# Designing a minibinder against a YlbF family regulator

The target is a YlbF family regulator from a Clostridiaceae bacterium.

Target sequence: MDVLIKAKELGESLAASPVVKRLRSAETALEADDRGMSLLEDQRLLQMELIKATREKNAEVDLKDIKDMLLGKQKEIDEYPLTHEYMEAKAEFDDLMKNINDIITFAVTGEACSPSKCSSCGGGCSHQ

Starting binder: SFIERMNLIKEAKEALKAIEKYVEENPDEDDEENMEIIILLLKANIDNGFDMEFVDAADIKISRLSPKNQKALEKLLLVFAKIVEKINQLQ

Folding the sequences together gives this model.
């Protein structure tokens, strides 16, 4: 009964947190910025070209060129302030969600999710 | 569930880091190009909703590596692929 009320309270606390507000602000700024959106779209298109060229037998030269362009695009994304801020805000959010997941997993299973102890957690962490 | 999915996504990123670490620690002039492409395909897998076509493409490139690198990266890719399969099962 109370578990769904607590889940709602958690969601409300997350929505109000500085981490989620930073991510929302970064998303809003990026979505309104033509260059930042173009950089992300260019990366997506190059990723699609990469898989297509990998499947084609006679595309070795194109594959190298696509690889070089994709690496260059990833550097532009890392250096442009709005895409960089989005990446940092997203990483901080992912870290928060990981910490929340670790707390919930420990409470439910009694098992702390460390890399060495939780190697089977996705497939076999059922005992406690 | 959202939280289980987020944990699996983190595991996929860690499995990719293990592949990147292997490539960094095992430079190979003949395999360098293909190993870079493999990493880019797996990054693209994560960026594009964990589409198994990217994992399958990476496996194709792994098959073209020297025997030592092929054997090592096949094991690491299997870890990554299993995580991606679990992510896709959760929707």

Every structure and binding outcome here is computed, not measured.

## Helix 1 and the loop after helix 2

The first design combines I3F and K10D in binder helix 1, where I3 touches target N101 and K10 touches target K98. As a result, predicted affinity increases, and this becomes the baseline. The pose shifts, and F3 also reaches target I104. The ring may bury more hydrophobic surface, while D10 may suit its lysine neighbor better.

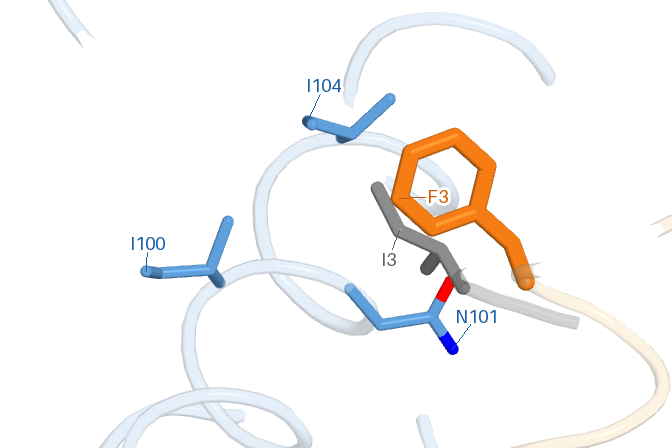
I3F beside target I100, N101 and I104, with the old side chain gray, the new one orange and target residues blue. These views use one predicted model apiece and draw its polar contacts as dashes; only those that persist from model to model count as bonds in the text.

Next come N48Q and R64M. Loop residue N48 hydrogen-bonds to target Q47 and touches M48; R64, in helix 3, pairs with target E60. The short version: likely no change, so the baseline stays. Q48 keeps the hydrogen bond, and the lost salt bridge appears dispensable.

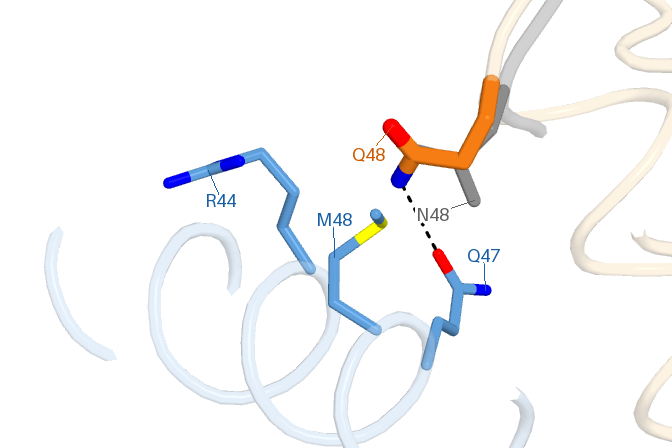
N48Q beside target R44, Q47 and M48.

## Helix 2 and its flanking helices

M6Y replaces a residue touching target M97, and L40T one lying against target K67, L70 and L71. The pair is predicted to make binding far worse and is dropped. Y6 adds target N101, but T40 trades leucine's partners for target L50. Threonine may be too short and polar to cover this patch.

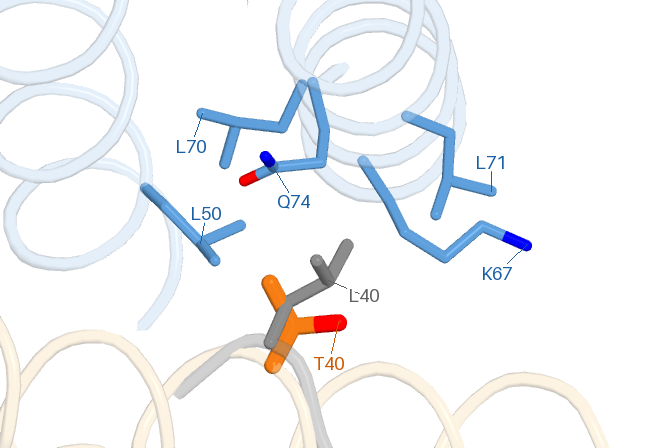
L40T among target L50, K67, L70, L71 and Q74.

I37Q and D47W alter helix 2, where I37 touches target L63 and K67 and binder D47 hydrogen-bonds to target Q47. Against the baseline, predicted binding is a tie, and neither is kept. Q37 retains only K67, and W47 merely grazes the target. The pose shifts, and new hydrogen bonds to target R44 and T54 may compensate.

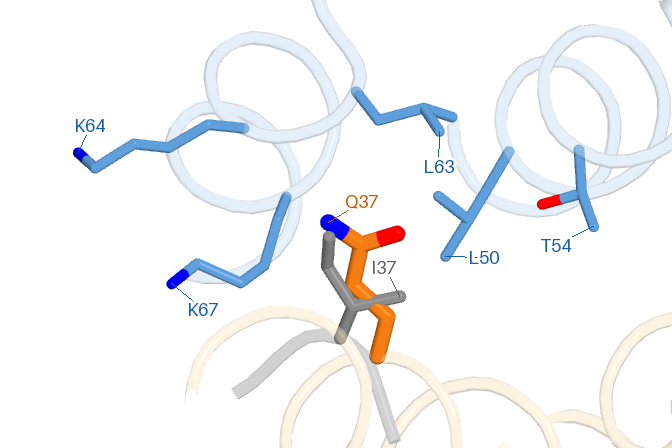
I37Q among target L50, T54, L63, K64 and K67.

A44N changes an alanine resting against target Q47, while E53M removes helix 3's salt bridge to target R55. Predicted affinity decreases, and both are discarded. N44 hydrogen-bonds to target Q47 and Q74, and M53 meets target M48 and I51. However, binder L41 and D47 lose contacts, suggesting that a larger residue at 44 disturbs its neighbors.

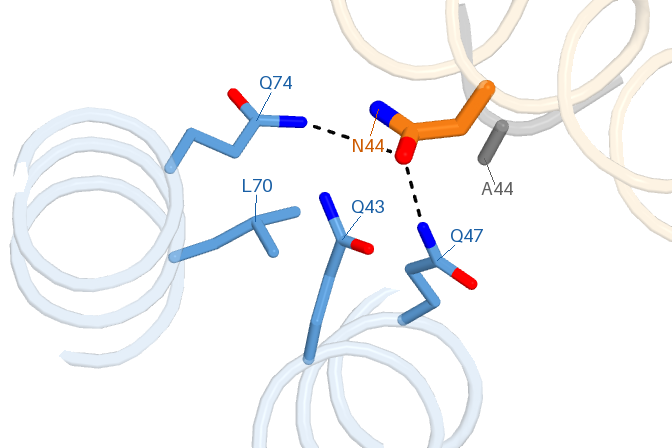
A44N beside target Q43, Q47, L70 and Q74.

N7V and E33Y replace a hydrogen bond to target N101 and a salt bridge to target K67. Binding is likely unchanged, and the baseline stands. V7 hardly reaches N101, but Y33 still lies along target K64 and K67 and hydrogen-bonds to E60 and the K64 backbone. Gains and losses may cancel.

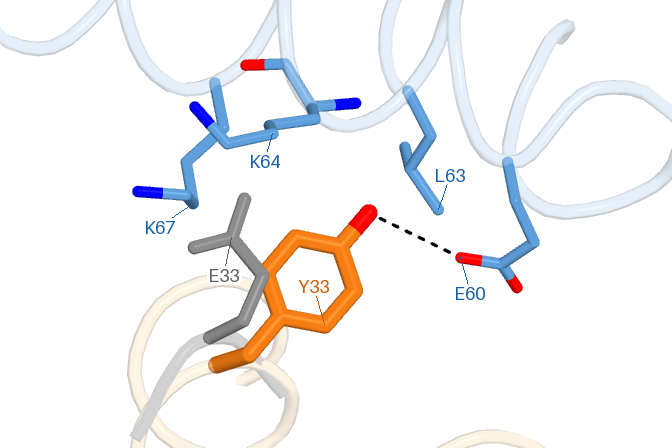
E33Y beside target E60, L63, K64 and K67.

F3W and A44V enlarge residues touching target N101 and I104, and target Q47, respectively. They are predicted to make the binder bind far worse and are dropped. W3 keeps its partners and V44 adds target L50 and I51, but the pose shifts and binder L41 and D47 again lose contacts. Crowding at 44 is plausible, though tryptophan may contribute.

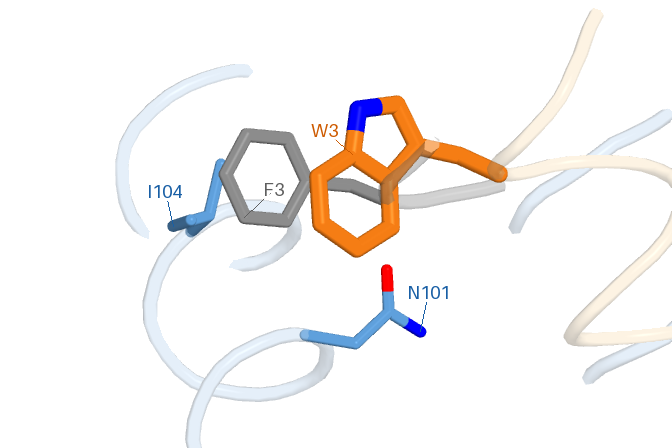
F3W beside target N101 and I104.

L40N accompanies N48Q, changing the contacts with target K67, L70 and L71 and with Q47 and M48. Against the baseline, predicted binding is far worse, and neither is kept. No reliable pose emerges. Since N48Q was tolerated earlier, suspicion falls on the small, polar N40.

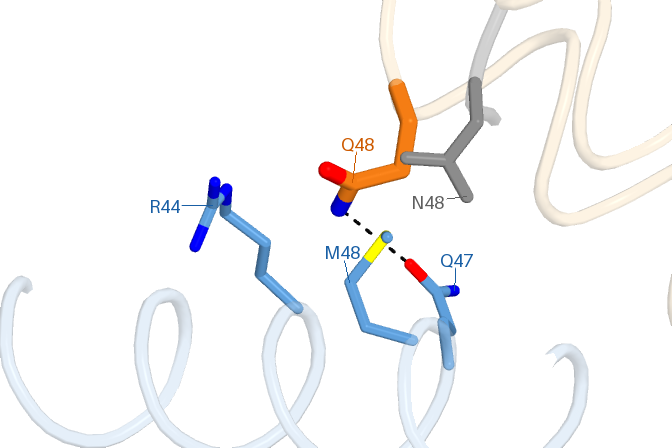
N48Q beside target R44, Q47 and M48.

E11Q changes a helix 1 residue without a steady partner, and L40Y revisits the leucine against target K67, L70 and L71. Predicted affinity holds, leaving the baseline in place. Q11 reaches target P115. Y40 touches target L50 and L70 and hydrogen-bonds to Q47, so its ring may supply enough nonpolar bulk to replace leucine.

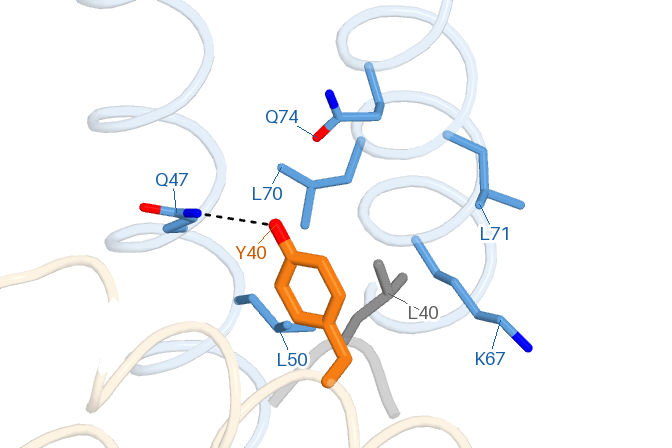
L40Y among target Q47, L50, K67, L70, L71 and Q74.

E33Q and L40N put amides in place of two residues contacting target K67. In short, binding is likely far worse, and both are dropped. The complex cannot be placed reliably. Position 33 has already tolerated losing its charge, which again implicates N40.

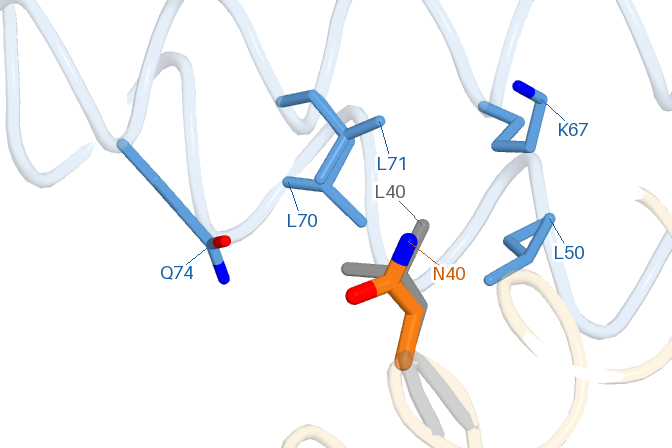
L40N, overlaid on the earlier pose, among target L50, K67, L70, L71 and Q74.

L40K and R64E introduce a positive charge near target K67, L70 and L71 and reverse the charge facing target E60. The binder is expected to bind far worse, so the baseline remains. Without a trustworthy pose, the cause is uncertain: either mutation could bring like charges together, and lysine is a poor match for leucines.

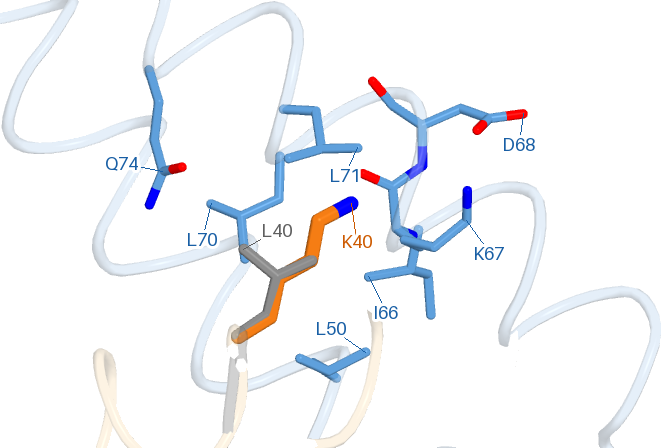
L40K, overlaid on the earlier pose, among target L50, I66, K67, D68, L70, L71 and Q74.

E33L and D47Q remove two acids from helix 2, one against target K64 and K67, the other hydrogen-bonded to target Q47. In predicted binding, the advantage goes to the variant, which becomes the baseline. L33 lies along target E60, K64 and K67, probably against their nonpolar stems. Binder Q47 hydrogen-bonds to target Q43 and Q47. Either could help, even though binder L40 loses target L70 and L71.

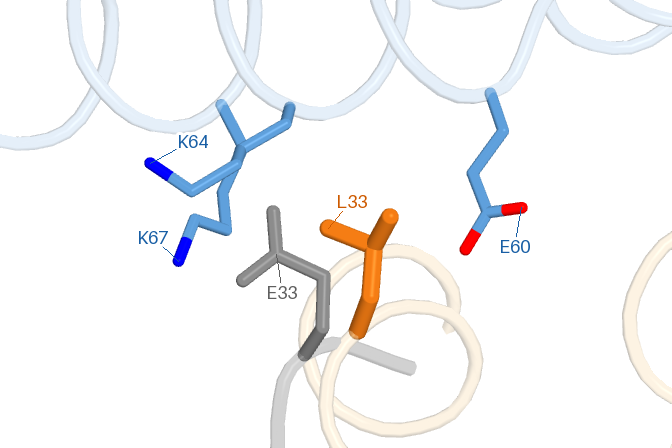
E33L beside target E60, K64 and K67.

## Helix 3 and the edges of the interface

K61A shortens a helix 3 residue touching target T54, while Q91N changes the C-terminal residue, which has no steady partner. Predicted affinity increases, and both are carried forward. A61 only brushes T54, and N91 gains no partner. The contacts do not explain the improvement.

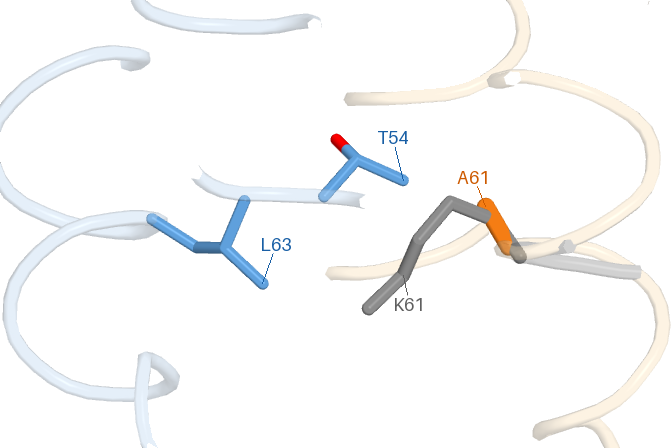
K61A beside target T54 and L63.

F2W and N7T alter helix 1's contact with target M97 and hydrogen bond to target N101. The short version: likely no change, and neither is kept. Both interactions survive, suggesting that these are interchangeable side chains, although binder F3 loses N101.

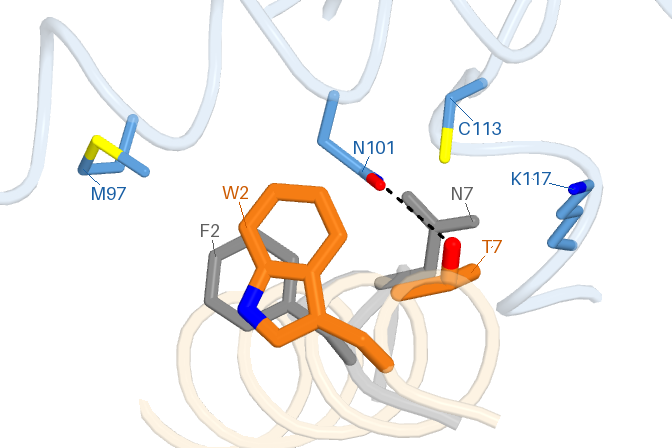
N7T and F2W beside target M97, N101, C113 and K117.

L33A trims the leucine against target K64 and K67, and E36K reverses helix 2's salt-bridge partner for target K67. They make the binder bind worse in the prediction and are discarded. Both new residues scarcely reach K67. Lost nonpolar contact and lost charge pairing are each plausible causes.

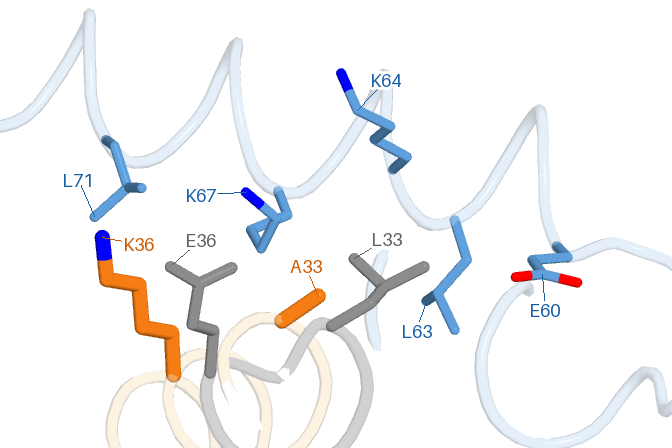
L33A and E36K beside target E60, L63, K64, K67 and L71.

N48R changes the loop residue hydrogen-bonded to target Q47, and A61G removes a methyl group grazing target T54. Against the baseline, the prediction is a tie, so neither is adopted. R48 keeps the hydrogen bond and touches target R44, while G61 contributes little. Position 48 seems to accept polar side chains of varied length.

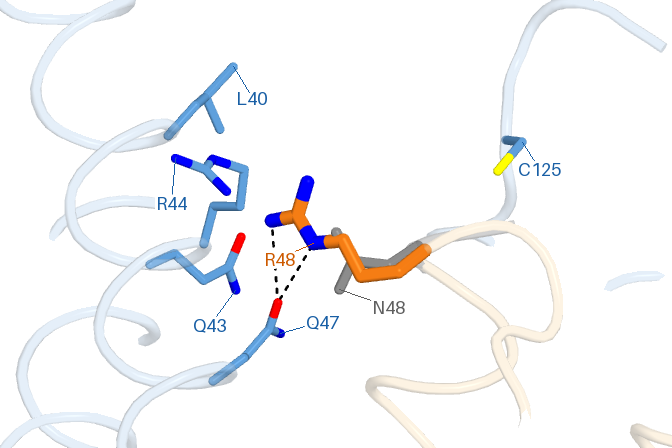
N48R among target L40, Q43, R44, Q47 and C125.

E53I and F54Y alter helix 3, where E53 now only skims target M48, I51 and R55, and F54 touches target Q47 and I51. Predicted affinity holds, and the baseline stays. Both new residues contact I51, but Y54 lacks the Q47 contact and binder A57 loses target T54, perhaps an even exchange.

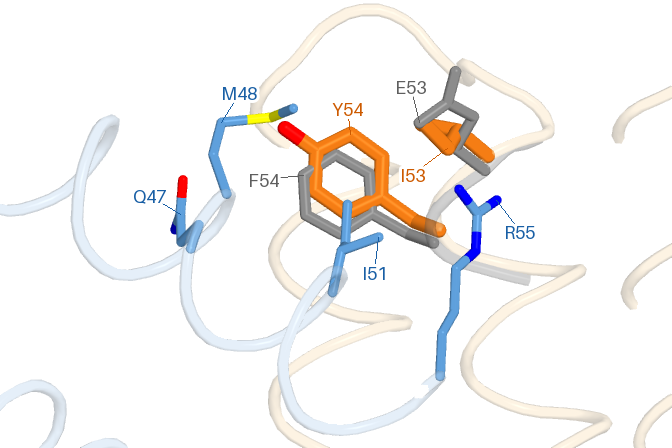
F54Y and E53I beside target Q47, M48, I51 and R55.

## What the target wants

The best design carries I3F, K10D, E33L, D47Q, K61A and Q91N. It is predicted to bind far better than the start, with a confidently modelled interface.

Final binder: SFFERMNLIDEAKEALKAIEKYVEENPDEDDELNMEIIILLLKANIQNGFDMEFVDAADIAISRLSPKNQKALEKLLLVFAKIVEKINQLN

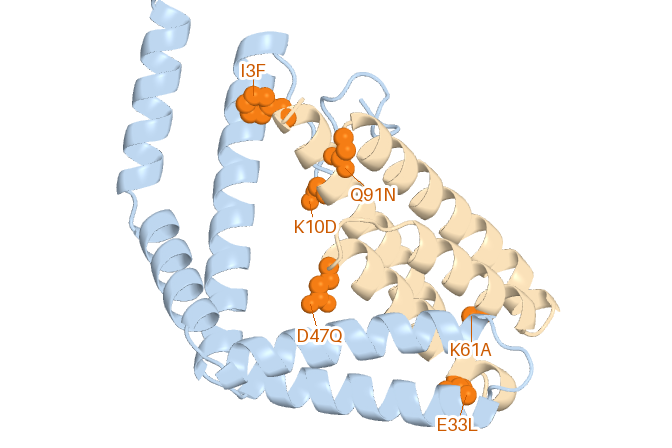
The final complex, with the target pale blue, the binder pale orange and side chains that differ from the start as orange spheres.

Mutations came in pairs, so individual preferences remain inferences. In helix 1, the predictions favor hydrophobic residues at 2 and 6 against target M97, phenylalanine at 3 against target N101 and I104, and aspartate at 10 near target K98.

In helix 2, they favor leucine at 33 along target K64 and K67, with glutamate at 36 pairing with K67. Position 40 appears to need nonpolar bulk, from leucine or tyrosine. Binder I37, L41, F54 and A57 cover the hydrophobic patch of target L50, I51 and L63. Around target Q47, the predictions favor alanine at 44, glutamine at 47 and a hydrogen-bonding residue at 48. Position 61 can stay small.

The predictions argue against threonine, asparagine or lysine at 40, enlarging 44, and combining a shorter 33 with a positive 36. Extra contacts alone do not ensure better predicted binding, especially when neighboring residues lose theirs.